Side-chain substitutions in a minibinder against a flavodoxin-like protein

The target was a flavodoxin-like domain-containing protein from a Clostridiales bacterium, and the sequence used may be just one domain of it. The site centred on an exposed helical stretch rich in hydrophobic side chains, with loops alongside. Every structure and binding outcome here came from prediction, and none was measured.

Target sequence: MKVIIVYYTFGGETRKEAKRLAAELGVGTTLYEVREKKERSVLGSLFKGCYQAMRRKSSDIRTVSVNLGDYDRIIIGAPIWAEHPAPAFNAIVDHLPAGKEVELYFCSGSSGSETSKQGTIEMIEKKGCKVVSYRDVLTGKGLVKEKRTF

Starting binder, 66 residues: EERRYFRQRARLRRGGRLVTVTAYLNEEDPDFIIIESDDPDLDDLKDAVEEAFDDEPDVSFYFKRR

Predicted starting complex, target first:
């Protein structure tokens, strides 16, 4: 079974969970971090990002250099902004091939994603995929830009 | 005002102190965002927000002290 974890992170928490999952799943799990073409500030996330997430808009992401069709299981991770997945999540969904089992995890400070869950599952199902796992990972942190190492 | 809204809270480090900024968004007025903060330098926060969003002319803000 070939597994990929494809994720977007703003504060680093989504990457932290991706690494934890990869360690749990073992050798052969691919990690792929999606990046937006233009980096966001915390204030940019609070305004445009939350607005875009609420409206289910896709952000403009850098070229995805992996073929998701090569994997038997696709795990998608993203932060939650304004109770919705961040816009980069929607862009990842746009790249989904049909006929795949998809696992979802979302990082938020405390609110989770329950109000948007059904709509998110429907987006995945419209791509011809099946959501086989859905998790809210509550970090206890608000929207915080990832700190620099040092 | 007691309108229904989605909210997002963030923590920012400004001048050696940690401040809270909360954005309130609602479907009735999607281009209008209320910003609430405990930052004692609210004018400086306003300048930073306006500079960060100078390419979004349709979005307007209301800043309030917590």
């Amino acid at each position: 079974m070939k597994v990929i974890i494809v994720y977007y992170t703003f504060g680093g928490e989504t990457r932290k969970e991706a690494k934890r999952l990869a360690a749990e799943l073992g050798v052969g799990t691919t990690l792929y971090e999606v990046r937006e073409k233009k980096e966001r500030s915390v204030l940019g996330s609070l305004f445009k990002g939350c607005y875009q997430a609420m409206r289910r808009k896709s952000s403009d992401i850098r070229t995805v250099s992996v073929n998701l069709g090569d994997y038997d299981r696709i795990i998608i991770g993203a932060p939650i902004w304004a109770e919705h997945p961040a816009p980069a999540f929607n862009a990842i969904v746009d790249h989904l091939p049909a006929g795949k089992e998809v696992e979802l995890y979302f990082c938020s400070g405390s609110s989770g994603s329950e109000t948007s869950k059904q709509g998110t599952i429907e987006m995945i199902e419209k791509k011809g995929c099946k959501v086989v796992s859905y998790r809210d990972v509550l970090t206890g942190k608000g929207l915080v830009k990832e700190k620099r190492t040092f | 005002e007691e309108r229904r809204y989605f909210r997002q809270r963030a923590r920012l480090r400004r001048g050696g102190r940690l401040v809270t900024v909360t954005a309130y968004l609602n479907e009735e007025d999607p281009d209008f965002i209320i910003i609430e903060s405990d930052d004692p330098d609210l004018d400086d926060l306003k300048d930073a927000v306006e500079e960060a969003f100078d390419d979004e002319p349709d979005v307007s803000f209301y800043f309030k002290r917590r």

In the starting model, the binder laid three strands and a helix against the target's V42 to M54, also reaching its A82 to H84 loop and L143. Each round made substitutions in the best design so far and compared the variant with it.

Round 1. Predicted binding after V21L+L25V was reduced. The binder's L25, on the second strand, had rested against the target's C50 and Y51, while V21 had no steady contact. The variant could not be placed reliably, so its contacts were unknown. Valine may have been too short at 25, though V21L could also have contributed.

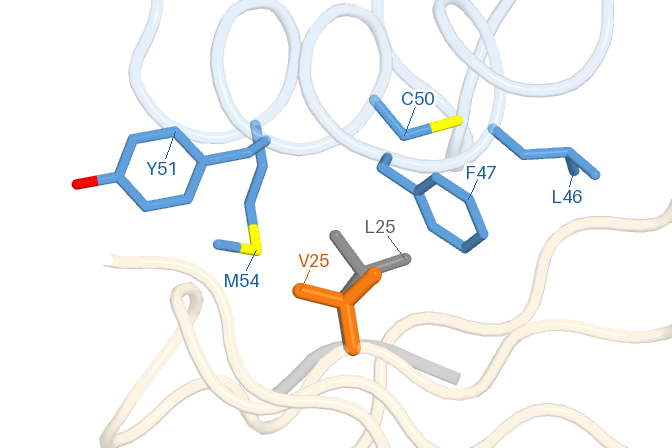
L25V laid onto the earlier design's pose near target F47, C50, Y51 and M54, with the old side chain gray, the new one orange and the target's residues blue. Here and below, any dashes link polar atoms that lie close in one sampled model; only those that persist from model to model count as bonds in the text.

Round 2. It seemed from the prediction that R7Q+Q8H+F53Y was unfavorable to binding. On the binder, Q8 had lain against target L46, C50 and L143, and the helix residue F53 against F47 and K48; R7 had no regular partner. No trustworthy pose emerged. A bulky ring at 8 or a hydroxyl at 53 might have fitted poorly on these largely nonpolar surfaces.

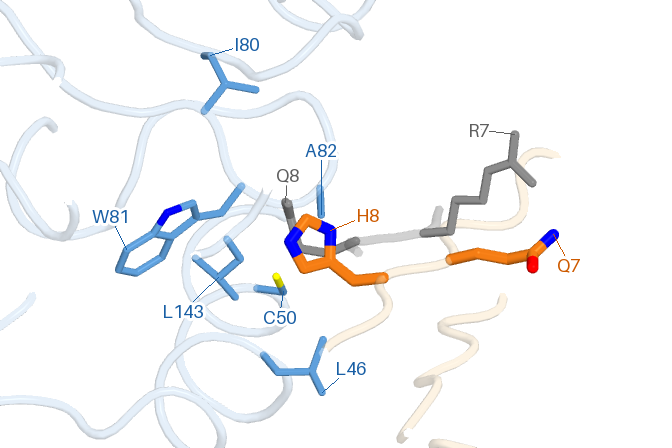
Q8H and R7Q, with target L46, C50, A82 and L143.

Round 3. The F6H+A10L+L25N variant, set against the best design so far, was expected to bind more weakly. The binder's F6 had covered target M54 and A82 to H84, A10 had touched L46, and L25 had met C50 and Y51. Two hydrophobic contacts became polar and a small side chain grew. Any of these could explain why the model found no dependable placement.

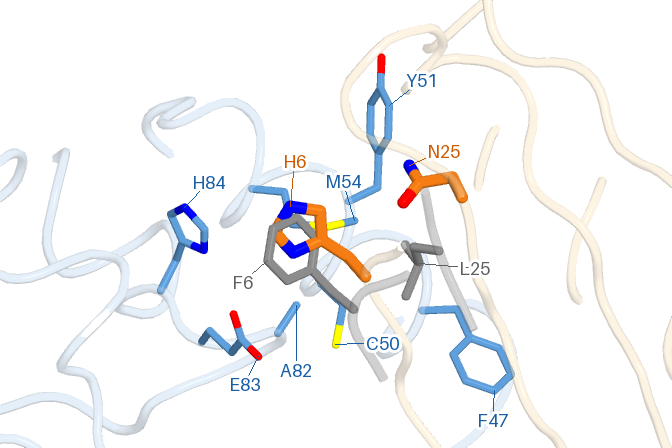
F6H and L25N, with target C50, Y51, M54, A82, E83 and H84.

Round 4. Engineered into the best design so far, L12V+F53L roughly preserved predicted binding. The binder's V12 still met target V42 and L43, and L53 still met F47 and K48, so smaller hydrophobic side chains apparently sufficed. Elsewhere, binder F6 picked up T115 and A52 picked up L43, while L25 lost Y51. The starting design stayed in place.

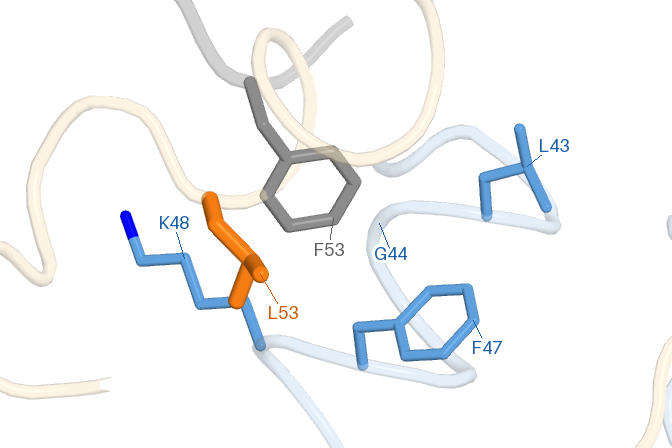
F53L, with target L43, G44, F47 and K48.

Round 5. The binder bearing Q8T+L25F outperformed the best design so far in the prediction. Where leucine had reached only target C50 and Y51, F25 also reached F47 and M54. T8 kept L46 and C50 but let go of L143. A broad ring covering more of the hydrophobic helix face was a plausible cause, although neither substitution was tested alone. Both were carried forward.

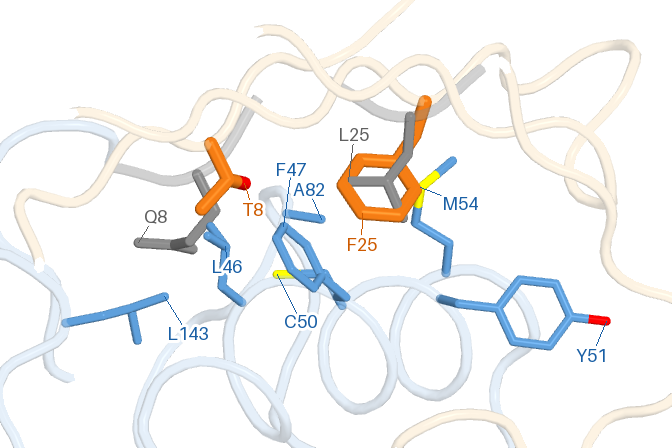
L25F and Q8T, with target L46, F47, C50, Y51, M54 and L143.

Round 6. R14K+D31N+F53H was a predicted loss for binding, and left the pose uncertain. The binder's loop residue D31 had formed a hydrogen bond to target Y51 and a salt bridge with R55, and asparagine lacks the charge for that bridge. Histidine put a more polar ring where F53 had met F47, K48 and Y51. R14 had only grazed L43, making it the least obvious suspect.

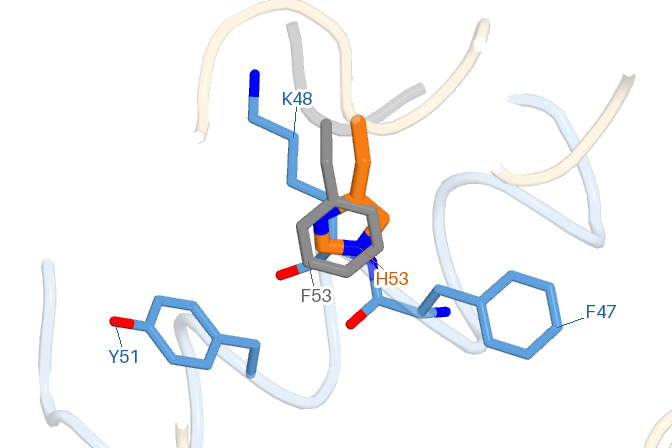
F53H, with target F47, K48 and Y51.

Round 7. Modelled binding after F25Y+P30D+F53D was sharply reduced. The binder's F25 and F53 had both leaned on target F47 and Y51, and the loop residue P30 on R55. There was no reliable new pose to inspect. Burying an aspartate beside aromatic rings is usually costly, but the added hydroxyl and the lost proline could have mattered too.

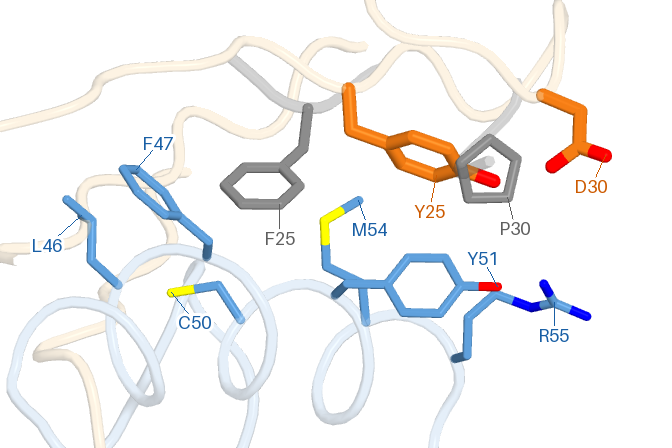
F25Y and P30D laid onto the earlier design's pose, with target F47, C50, Y51, M54 and R55.

Round 8. P30E+A52R+E56A appeared strongly unfavorable to predicted binding, and the complex could not be modelled with confidence. The binder's E56 had contacted target K48 and Y51, hydrogen-bonded to Q52 and paired with K57, a polar network that alanine cannot supply. A52, whose backbone had hydrogen-bonded to K48, became a long cation near that lysine. P30 was also replaced, so the blame could not be assigned.

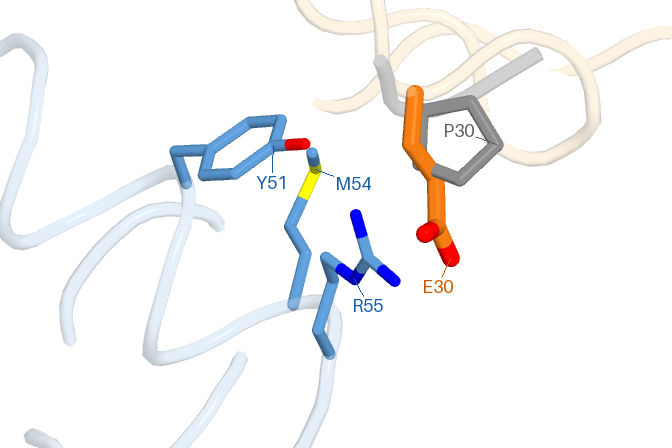
P30E, with target Y51, M54 and R55.

Round 9. Compared with the best design so far, the P30M+D55E variant was predicted to bind more weakly. Binder M30 touched target M54 as well as R55, and E55 kept the salt bridge to K48. The binder's N-terminal residues gained contacts with K147 and R148, but its R4 came close to the like-charged K145, and its E56 lost the hydrogen bond to Q52. Those costs, or a floppier loop without proline, may have outweighed the gains.

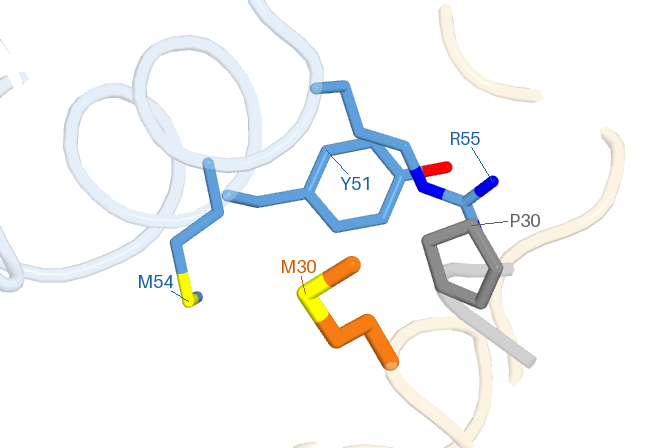
P30M, with target Y51, M54 and R55.

Round 10. Introduced into the best design so far, D29N+A52I tightened predicted binding. On the binder's helix, I52 kept the backbone hydrogen bond to target K48 and added side-chain packing against L43 and K48. Position 29 had no steady contact either way, which made the added hydrophobic bulk the likelier, though unproven, cause. The N-terminal residues again engaged K147 and R148, while binder T8 lost C50. Both substitutions were kept.

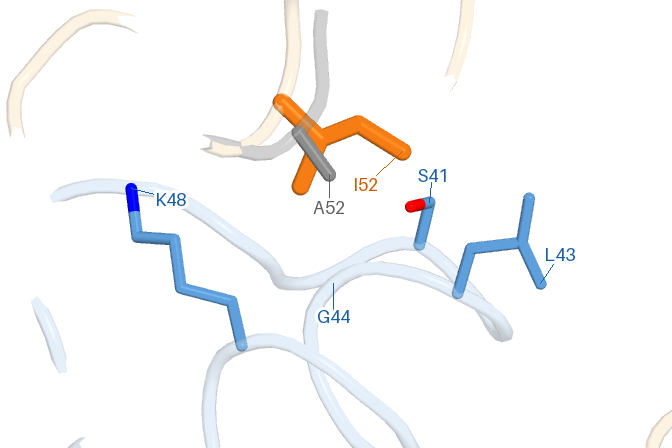
A52I, with target L43, G44 and K48.

Round 11. The binder bearing E2R+T8Y+P30E fell far below the best design so far in predicted binding. R2 lost the contact that glutamate had made with target K147. Y8 met L46 and C50, whereas threonine had met L46, F47 and L143. E30 did form a salt bridge with R55, but the pose shifted and binder R3, R4 and Y5 lost their hold on the target's C-terminal tail. Crowding at 8 or charge reversal at 2 could have moved the binder.

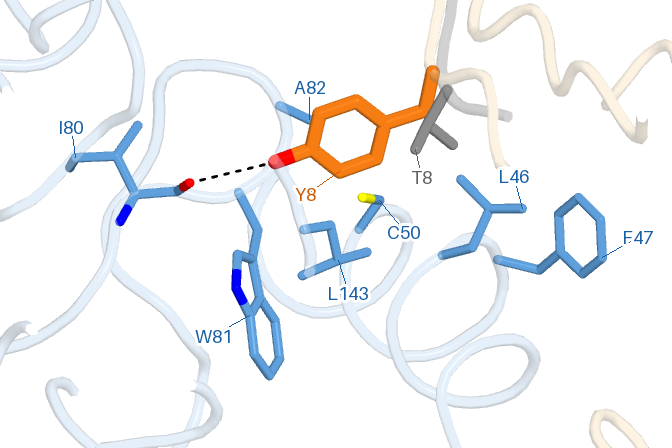
T8Y, with target L46, F47, C50 and L143.

Round 12. E27D+I34N+F53L was a large predicted loss for binding. The binder's shorter D27 no longer made the salt bridge to target K145, and N34, on the third strand, gave up isoleucine's contact with F150. L53 kept F47 and K48 but not Y51. The pose moved and the N-terminal contacts went. Since F53L had been tolerated in round 4, the other two were more suspect, particularly an asparagine replacing a hydrophobic strand residue.

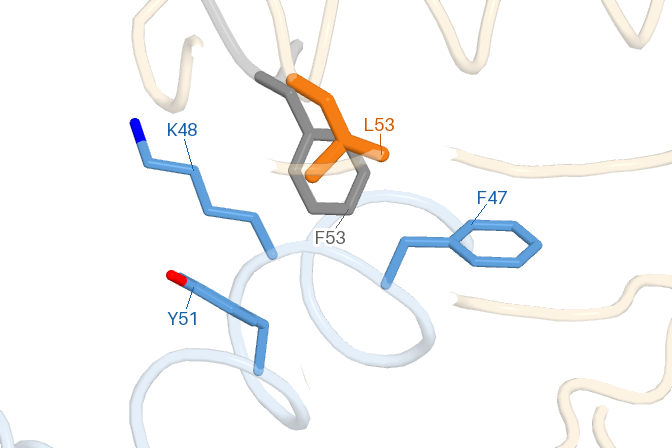
F53L, with target F47, K48 and Y51.

Round 13. Predicted binding after F6I+L12V+F53L was greatly improved. Binder I6 sat against target M54, A82 and E83, trading phenylalanine's contact with K145 for A82. V12 kept V42 and L43, and L53 kept F47 and K48. The pose shifted: the contacts with K147 and R148 disappeared, binder R4 formed a salt bridge with E83, T8 regained C50, and A10 reached L143. L12V+F53L had been neutral in round 4, which pointed toward F6I, though that comparison used an earlier background. All three were carried forward.

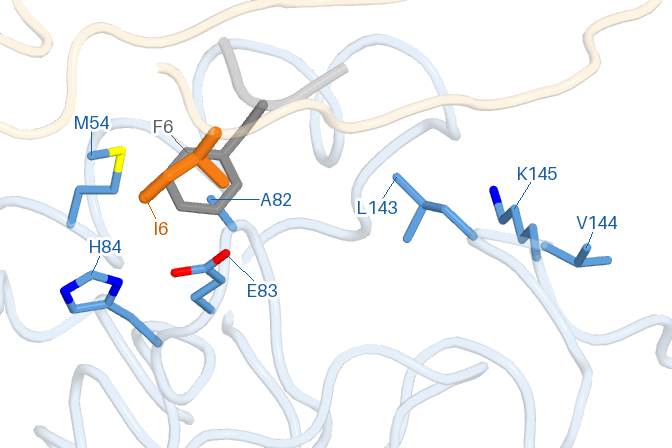
F6I, with target M54, A82, E83, H84 and K145.

Round 14. A10V+N26H seemed, by prediction, largely inconsequential for binding. The binder's V10 added target V42 and L46 to alanine's contact with L143, and position 26 only brushed M54 before and after. A close approach between the like charges of binder E27 and target E83 also went away. The contacts did not explain why this brought no gain, and the pair was not adopted.

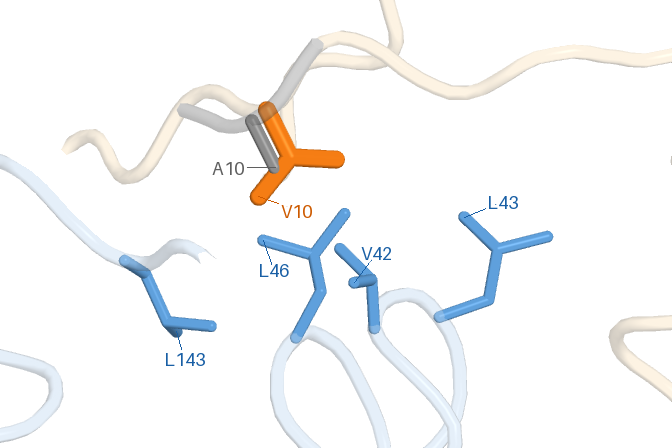
A10V, with target V42, L43, L46 and L143.

Round 15. The T22I+V49I variant and the best design so far were expected to bind about equally. Binder position 22 stayed clear of the target, and I49 on the helix met F47 just as valine had. Binder A10 gained L46 and L45 gained L43, to no evident benefit. Either branched side chain seemed adequate at 49, and the design was left as it was.

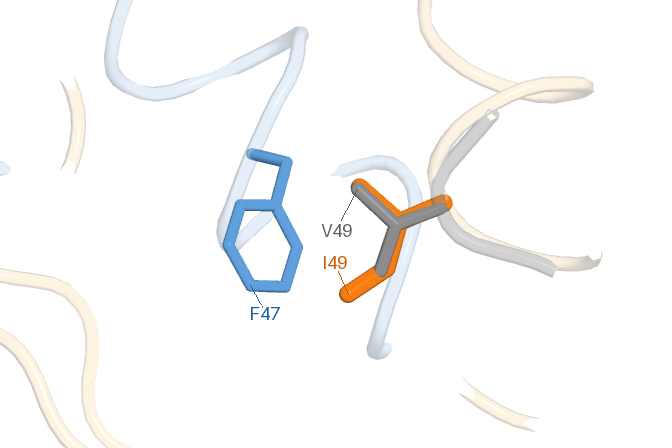
V49I, with target F47.

Round 16. Built into the best design so far, I6L+V12I greatly loosened predicted binding. The partners were unchanged: target M54, A82 and E83 for position 6, and V42 and L43 for position 12. Farther off, binder P30 lost Y51 and E56 lost K48, while L45 gained L43. The contacts hardly accounted for so large a drop. Side-chain shape may have mattered, since leucine lacks isoleucine's strand-favoring beta branch.

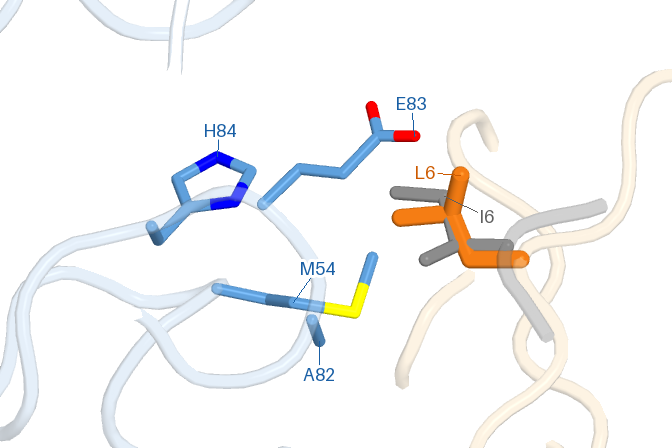
I6L, with target M54, A82, E83 and H84.

Round 17. The binder bearing R11E+I52L underperformed the best design so far in the model. L52 met target L43 and G44 as isoleucine had, and E11 just skimmed V42, where arginine had made no steady contact. Binder E56 again lost K48 and L45 again gained L43. These small differences did not distinguish a poorer fit at 52 from an effect of reversing the charge at 11.

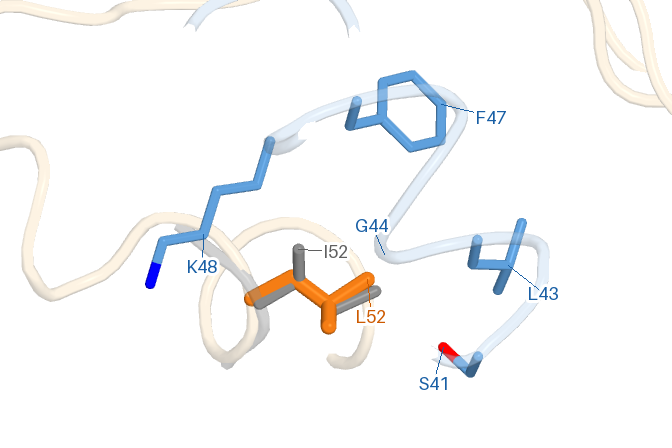
I52L, with target L43, G44, F47 and K48.

Round 18. F25Y+L45V was a major loss for predicted binding. The new hydroxyl allowed binder Y25 to hydrogen-bond to the backbone of target L46 and F47, but the ring lost Y51 while keeping C50 and M54. V45 lost leucine's faint contact with L43. The pose shifted, separating binder I6 from M54, A10 from L143 and V12 from V42. Satisfying the hydroxyl may have displaced the sheet, although L45V could have contributed.

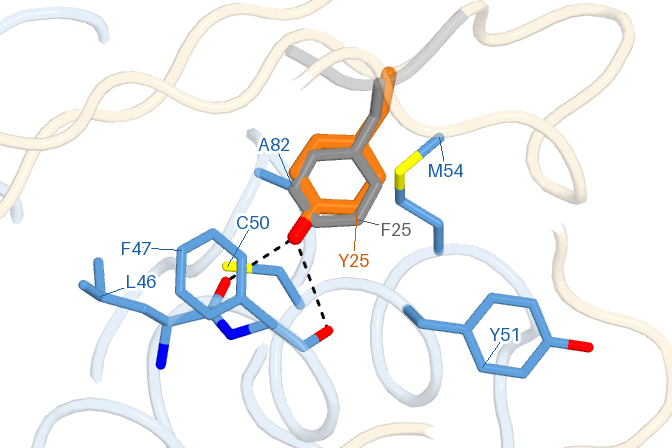
F25Y, with target L46, F47, C50, Y51 and M54.

The best design overall came from round 13 and carried F6I+Q8T+L12V+L25F+D29N+A52I+F53L. Its interface was modelled with confidence, and it was predicted to bind far better than the start.

Final binder: EERRYIRTRARVRRGGRLVTVTAYFNEENPDFIIIESDDPDLDDLKDAVEEILDDEPDVSFYFKRR

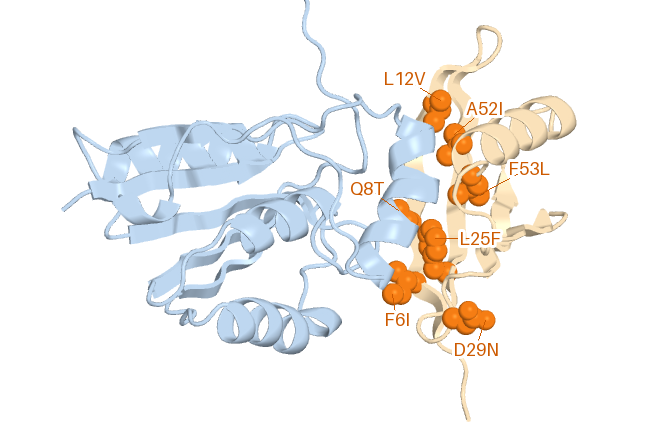
The whole final complex, with the target pale blue, the binder pale orange and the side chains that differ from the start as orange spheres.

The predictions favored a closely fitted hydrophobic surface over the target's helical face. At its centre, binder F25 covered C50, Y51 and M54, while V21, A23, I33, I35, V49 and L53 surrounded target F47. The first strand did best with compact side chains: I6 against M54, A82 and E83, T8 against L46 and C50, alanine or valine at 10 by L143, and V12 against V42 and L43. On the binder's helix, the models favored isoleucine at 52 over target L43 and G44, and accepted leucine or phenylalanine at 53.

Around the rim, the favored design matched the target's charges, with binder D31 to R55, D55 to K48, E56 to K57 and R4 to E83. It also kept P30 against Y51, M54 and R55.

The predictions argued against polar or charged side chains at 25 and 53, tyrosine included, as well as rings at 8, replacing P30, or stripping the charge from D31 or E56. Even leucine for isoleucine at 6 or 52 appeared only in variants predicted to be weaker. Because substitutions always came in groups, these preferences are inferences, and an extra contact or hydrogen bond was not enough by itself to improve predicted binding.